# Side-chain replacements in a nanobody against a *Rhizoctonia solani* inhibitor I9 domain-containing protein

The target was an inhibitor I9 domain-containing protein from *Rhizoctonia solani*.

Target sequence: MSESSTVPILRSPENTIPNQYLVMLKDHGDLASHLAWLQQRDSTLDGEPPKCKVIHQFEQVYKGYAAVLTKPVLEDLTKRDDVESIAEDSRPSW

Starting nanobody, numbered sequentially along the chain: QVQLVESGGGSVQAGGSLRLSCAASGSISSFRIMAWFRQAPGKGREGVAVIIGGRTRYDAVKGRFTISQDNAKNTLYLQMNSLKPEDTAMYYCAALRYISYYSLQLPVDGFQYWGQGTQVTVSS

Predicted complex (target, then binder):
């Protein structure tokens, strides 16, 4: 069990997009290297297609991405040193 | 309905400092995103600092401004240092109860709650 540096997942009170998350990297994180890791991690199952899907990448305000993520991958992301925060993605209710 | 009220604006000479406050009528801890925007004369409103989940911070002026929040005082702050004449603007506090890809881009139409603004004037 990895307790000392896990990143909490910021939950949205409503209108969440199922299985879609925002991953925000620390300032010194490298987005290209991080996404390469994500692709490799997602492909560890023999014969299965990738389940995670990067939807958007962003560097304007934060360095990060929006993606559909599986639970095992999400859990690993909470333990990464280059991740600042993770949040549930939502859509406006209006 | 939540209300946000900015204060702490004023006139200062270049190189000076100001601390803006944004008092909320509801619990500030219920907001997932809080931000400061500014609008200079003749320009559009732009995001200058954002805090997500009370921890993750960004500022557009690369270390001159520090955004923070105090949940006990129900207040958002913007510490503004090394002020320049180009920082002259009306400064607005904004907030949102959820997080979305769109709101992370700091679009003016992506925030639900806004204050009325406080003027900052920096003279050379």

All structures and changes in binding described here were predicted, and none was measured.

## R55N, Q105Y and Q112Y

Combining R55N in CDR2 with Q105Y and Q112Y in CDR3 was predicted to weaken binding greatly. In the parent, binder Q112 lay against target W94, while R55 only grazed target E84 and Q105 brushed target F58, Q60 and V61. The variant could not be placed reliably on the target, so the effects of the lost charge and the two bulky rings remained unresolved.

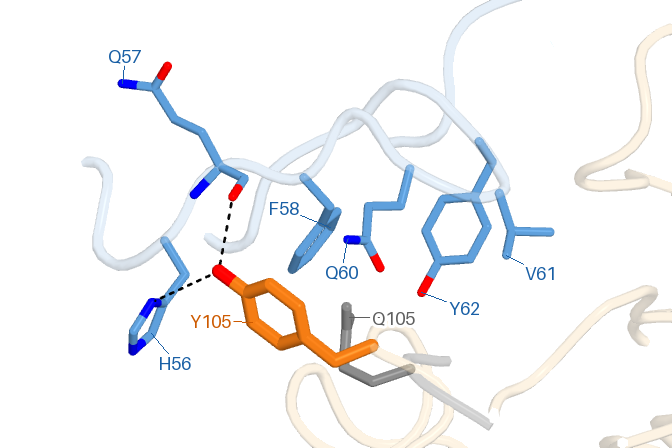
Q105Y near target F58, Q60 and V61, with the old side chain in gray, the new one in orange and target residues in blue. Each close-up shows one of several predicted models, with close polar atoms joined by dashes; the text counts only contacts that most of the models share.

## T56A

The CDR2 replacement T56A was predicted to strengthen binding, and this variant became the parent. Threonine had rested against target Y62 and E84, whereas alanine made no consistent contact. Binder S100 gained contact with target S90, and binder I99 lost contact with target A87. These changes did not readily explain the gain, although a smaller side chain may have let the neighboring binder arginines, R55 and R57, settle against the target's acidic residues.

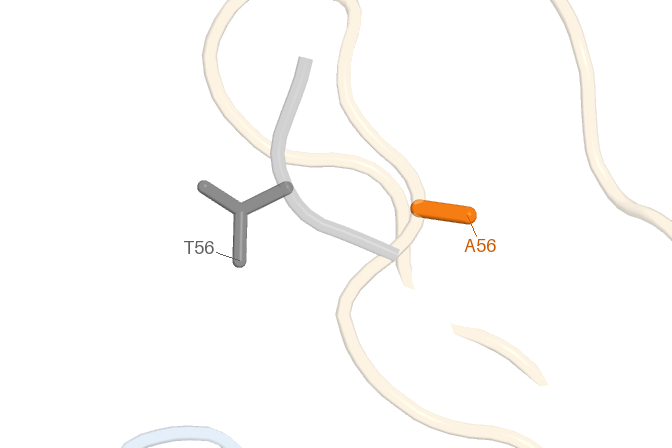
T56A, with the old binder laid onto the new pose and no target residue close enough to be drawn.

## I52L, Y98G, Y101L and Y102R

The variant carrying I52L in CDR2 and Y98G, Y101L and Y102R in CDR3 was predicted to be severely damaging. Binder Y98 had covered target S90 and W94 and hydrogen-bonded to the backbone of target R91, but glycine merely approached target S12 and P13. Binder L52 had only a faint hold on target Y62, and R102 found no lasting partner, although L101 kept the tyrosine's contacts. Despite new hydrogen bonds elsewhere, the weakened cover of target W94 and Y62 may have been costly.

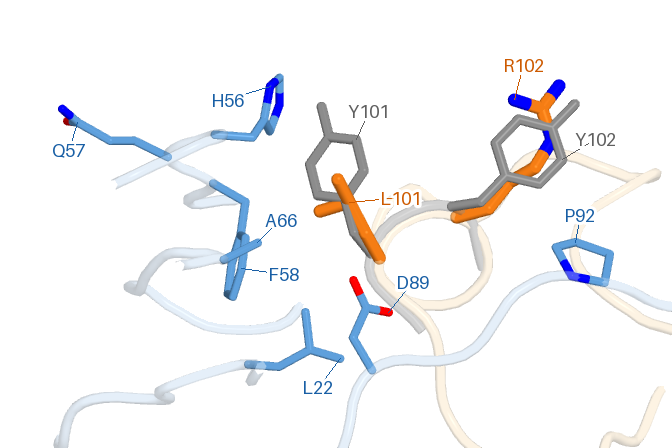
Y101L and Y102R among target L22, H56, F58, D89 and P92.

## R55E, R57K, Y102I and L106I

A large loss of binding was predicted for R55E and R57K in CDR2 together with Y102I and L106I in CDR3. Both binder arginines had formed salt bridges with target E84, and R57 also paired with target D27 and lay across target V61 and Y62. Binder L106 had met target V61, and Y102 had skimmed target P92. No dependable complex emerged. Glutamate may have been repelled by the acidic patch, and lysine lacks arginine's flat, multiply hydrogen-bonding tip.

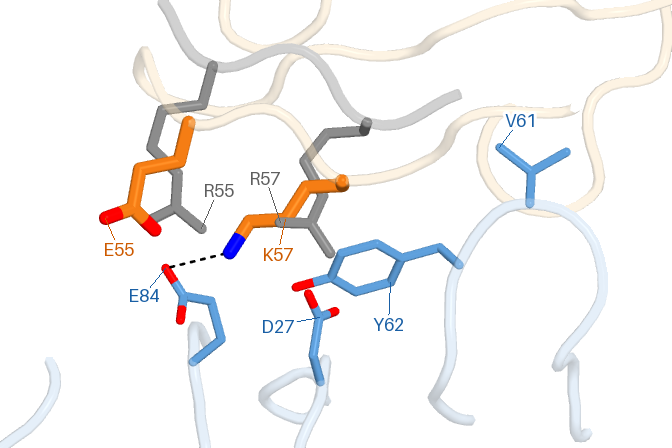
R57K and R55E beside target D27, V61, Y62 and E84.

## Y101L

On its own, Y101L in CDR3 was predicted to weaken binding. Leucine retained the contacts with target H56 and F58 and the backbone hydrogen bond to target D89, and it also reached target A66. Binder R55 gained a salt bridge with target D27, while binder S100 left target S90. The contacts offered no clear reason for the decline.

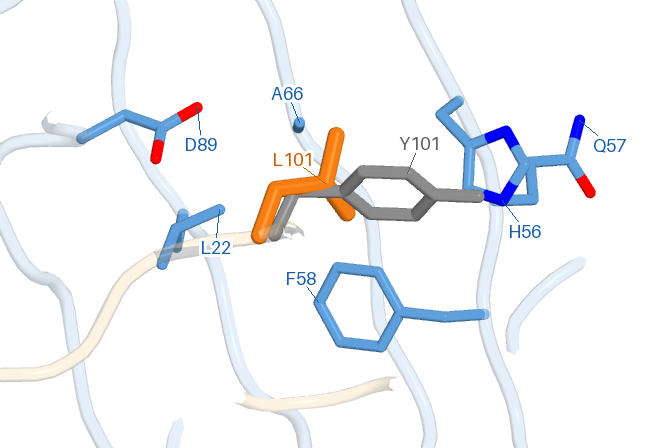
Y101L beside target L22, H56, F58, A66 and D89.

## Y98G, Y101L and S103A

The CDR3 replacements Y98G, Y101L and S103A were together predicted to be highly damaging, and the variant's position on the target was uncertain. Binder S103 had no regular partner, but Y98 had covered target S90 and W94, and Y101 had met target H56 and F58. Removing the ring at 98 with nothing to fill its place was a plausible contributor.

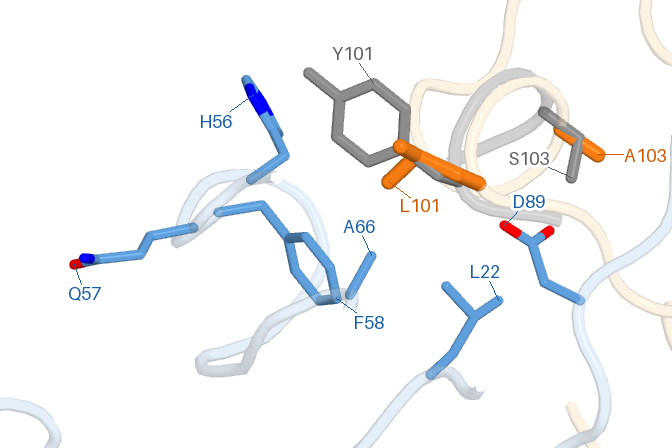
Y101L and S103A near target H56, F58, A66 and D89.

## R55T, R57Q, L106G and F111L

Binding was predicted to weaken sharply with R55T and R57Q in CDR2 plus L106G and F111L in CDR3. The variant lacked both charges that had paired with target D27 and E84, as well as the leucine against target V61. Binder F111 had made only a glancing contact with target W94. With no trustworthy model, lost charge pairing and hydrophobic cover were only possible explanations.

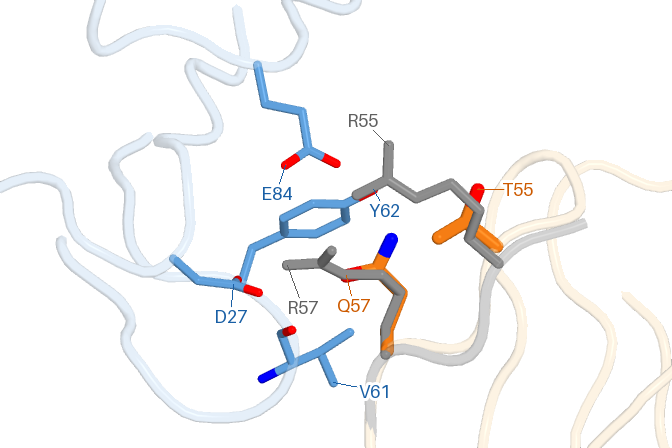
R57Q and R55T, laid onto the parent's pose, near target D27, V61, Y62 and E84.

## I52V, Y101L and Q105L

Joining I52V in CDR2 with Y101L and Q105L in CDR3 was predicted to be advantageous, and all three were carried forward. Binder V52 stayed against target Y62. Binder L101 nestled among target L22, H56, F58 and A66, keeping its backbone hydrogen bond to target D89, and L105 lay on target H56, whereas glutamine had only brushed target F58 and Q60. Binder L104 gained contact with target M24 and binder Y58 hydrogen-bonded to target Q60, although the salt bridge from binder R57 to target E84 was lost.

The leucines appeared to form a cluster suited to this largely nonpolar face of the target's strands. Since Y101L alone had been unfavorable, the gain presumably depended on one or both accompanying replacements.

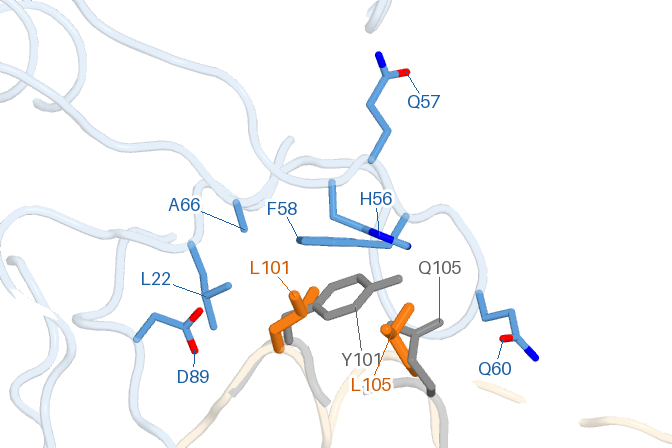
Y101L and Q105L against target L22, H56, F58, Q60 and A66.

## R32Y, I99W and L101I

R32Y in CDR1, with I99W and L101I in CDR3, was predicted to weaken binding substantially. Binder R32 had leaned on target L10, I99 on target L22 and M24, and L101 on the patch around target F58. The variant had no well-defined binding mode. Tryptophan may have been too large, and isoleucine, which branches nearer the backbone than leucine, may have fitted poorly.

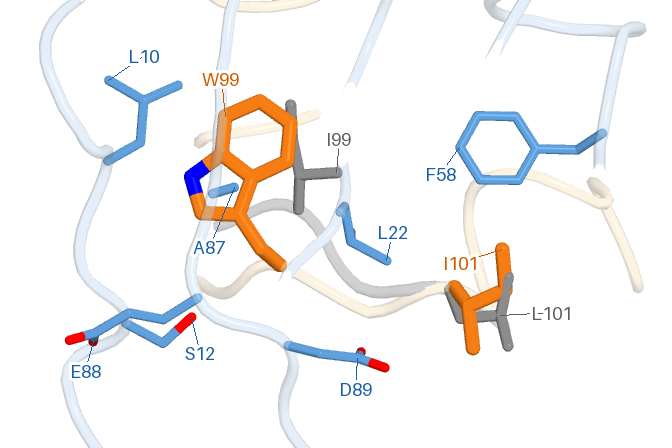
I99W and L101I near target L10, L22, F58, A87 and D89.

## R57H, I99F, L105A and Q112M

The combination of R57H in CDR2 with I99F, L105A and Q112M in CDR3 was predicted to be very damaging. The binder shifted, and its F99 met target L10, R11, S12 and A87 instead of L22 and M24. Binder H57 touched target M24 and Y62 but lacked the salt bridge to target D27, and A105 no longer reached target H56. Binder M112 stayed on target W94, while V52 left target Y62. New backbone hydrogen bonds from F99 apparently did not compensate.

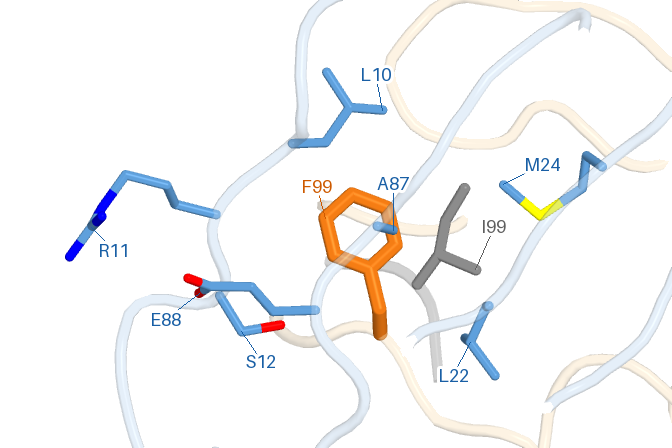
I99F among target L10, R11, S12, L22 and A87.

## Y98G, S100L, P107E and V108T

Four CDR3 replacements, Y98G, S100L, P107E and V108T, were predicted to strengthen binding and passed into the next parent. Glycine gave up the tyrosine's contacts with target S12, P13, S90 and W94. However, binder L100 covered target S90, P92 and W94, where serine had made only slight contacts nearby. Positions 107 and 108 had no persistent target contact before or after. Binder L106 gained contact with target Q60, while Y58 and L101 lost their hydrogen bonds.

Leucine probably took over from tyrosine as a nonpolar partner for the target's proline and tryptophan rings. That would explain why Y98G fared differently alongside serine at 100, although no variant tested S100L alone.

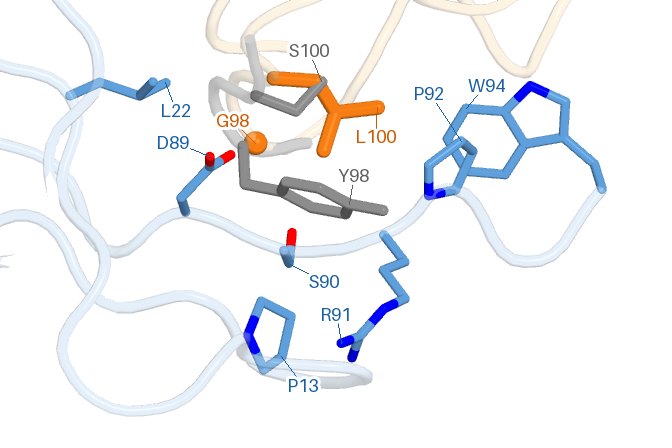
S100L and Y98G beside target P13, S90, P92 and W94.

## R32K, R57E, L101F and Y102H

A steep fall in binding was predicted for R32K in CDR1, R57E in CDR2, and L101F and Y102H in CDR3. The parent's contacts at these positions, with target L10, D27, F58 and P92 respectively, could not be followed because the variant's placement was unreliable. Reversing the charge opposite target D27 was the most evident chemical mismatch.

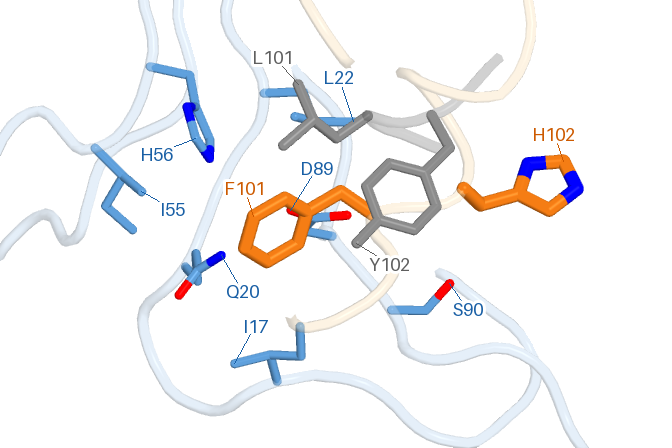
L101F and Y102H near target L22, H56, D89 and S90.

## V52L, R57Q and L101R

V52L and R57Q in CDR2, combined with L101R in CDR3, were predicted to weaken binding markedly, and no credible complex was obtained. Binder V52 had rested on target Y62. Glutamine could not reproduce the salt bridge to target D27, and arginine introduced a charge where leucine had met target L22, F58 and A66. Any of the three could have contributed.

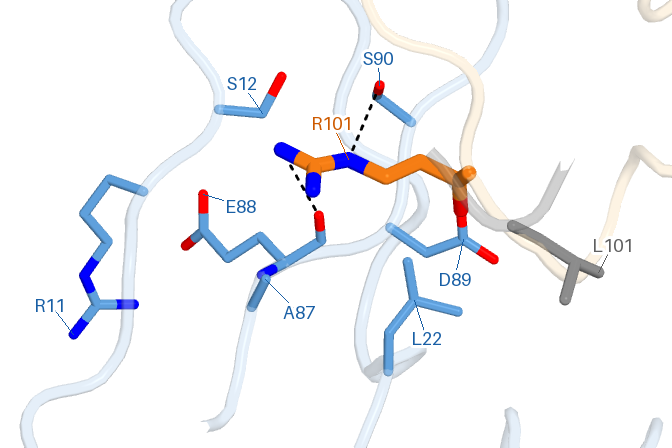
L101R near target R11, L22, A87, E88 and D89.

## R32K, R57P, L96F and L106I

The set of R32K in CDR1, R57P in CDR2, and L96F and L106I in CDR3 was predicted to be strongly damaging. Binder R32 had contacted target L10, L96 target W94, and L106 target Q60 and V61. The resulting model was too uncertain to interpret. Proline could supply neither the salt bridge to target D27 nor the hydrogen bond to the backbone of target V61, and may also have distorted CDR2.

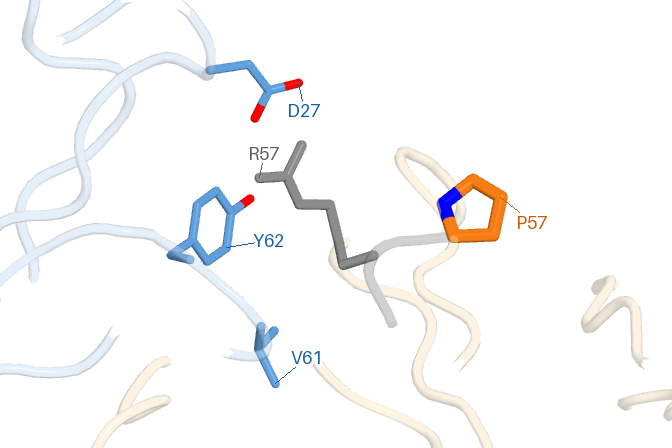
R57P, laid onto the parent's pose, beside target D27, V61 and Y62.

## L101G, Y102E and L106F

With L101G, Y102E and L106F in CDR3, binding was predicted to weaken considerably. Glycine left only tenuous contacts with target L22, F58 and Y62, and the binder moved. Its E102 hydrogen-bonded to the backbone of target Q60 and V61, away from the tyrosine's former partner, target P92. Binder F106 kept the leucine's contacts, but V52 and R57 both left target Y62. Removing the side chain that anchored the loop at 101 may have prompted the rearrangement.

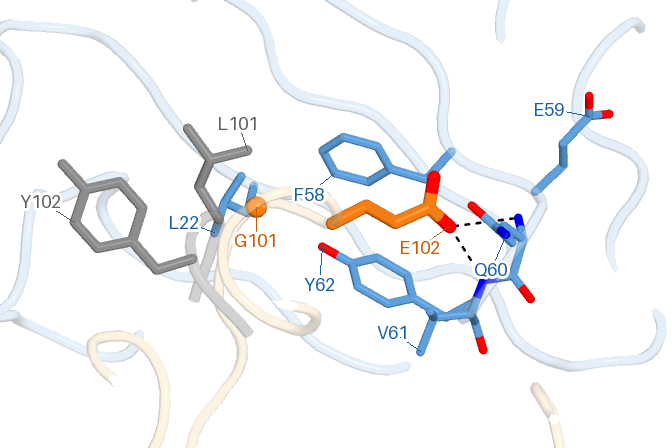
Y102E and L101G near target L22, F58, Q60 and V61, with the old binder laid onto the new pose.

## R57N, D109E and Q112E

R57N in CDR2, together with D109E and Q112E in CDR3, was predicted to be severely damaging, and the binding mode could not be established. Binder D109 had made a backbone hydrogen bond to target W94, and Q112 had lain against that residue. Asparagine was probably too short to span target V61 and Y62 and had no charge to pair with target D27, though the two glutamates may also have contributed.

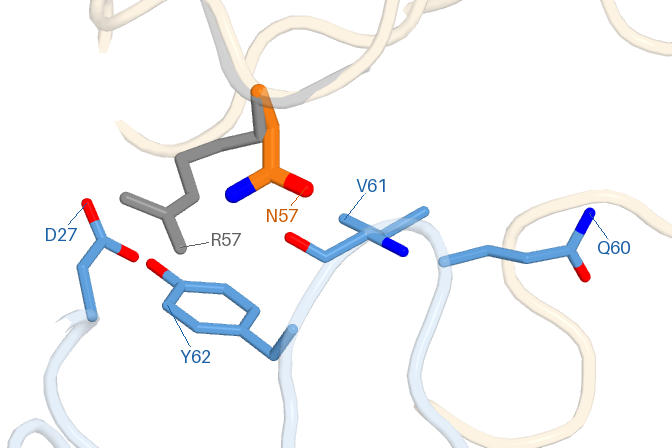
R57N, laid onto the parent's pose, near target D27, Q60, V61 and Y62.

## The resulting design and the target's preferences

The best design carried I52V, T56A, Y98G, S100L, Y101L, Q105L, P107E and V108T. It was predicted to bind much more strongly than the starting nanobody, and its interface was modelled with confidence.

Final sequence: QVQLVESGGGSVQAGGSLRLSCAASGSISSFRIMAWFRQAPGKGREGVAVIVGGRARYDAVKGRFTISQDNAKNTLYLQMNSLKPEDTAMYYCAALRGILLYSLLLETDGFQYWGQGTQVTVSS

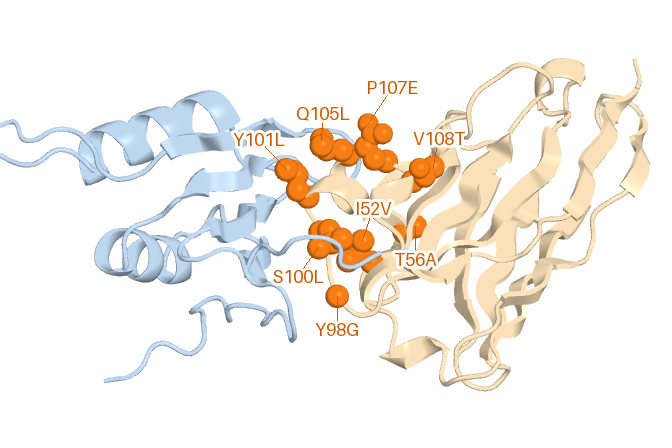
The final complex, with the target in pale blue, the binder in pale orange and side chains that differ from the start as orange spheres.

The predictions favored medium-sized aliphatic side chains over the target's strands, with binder leucines 101, 104 and 105 together covering target L22, M24, H56, F58 and A66. Leucine at 101 was favored only in combination with V52 and L105. Target P92 and W94 called for nonpolar cover, supplied by binder L96, L100 and Y102 and supported by Q112 and backbone hydrogen bonds from D109 and F111. Around target Q60, V61 and Y62, the models favored binder V50, V52, Y58 and L106, with arginine at 57 reaching target D27 and a small residue at 56. Binder R32 rested against target L10.

The predictions argued against replacing binder R57, placing aromatic residues at 99, putting glycine or a charge at 101, and removing Y98 without another side chain to cover target W94. Each of these was tested only alongside other replacements, so the cautions remain inferences.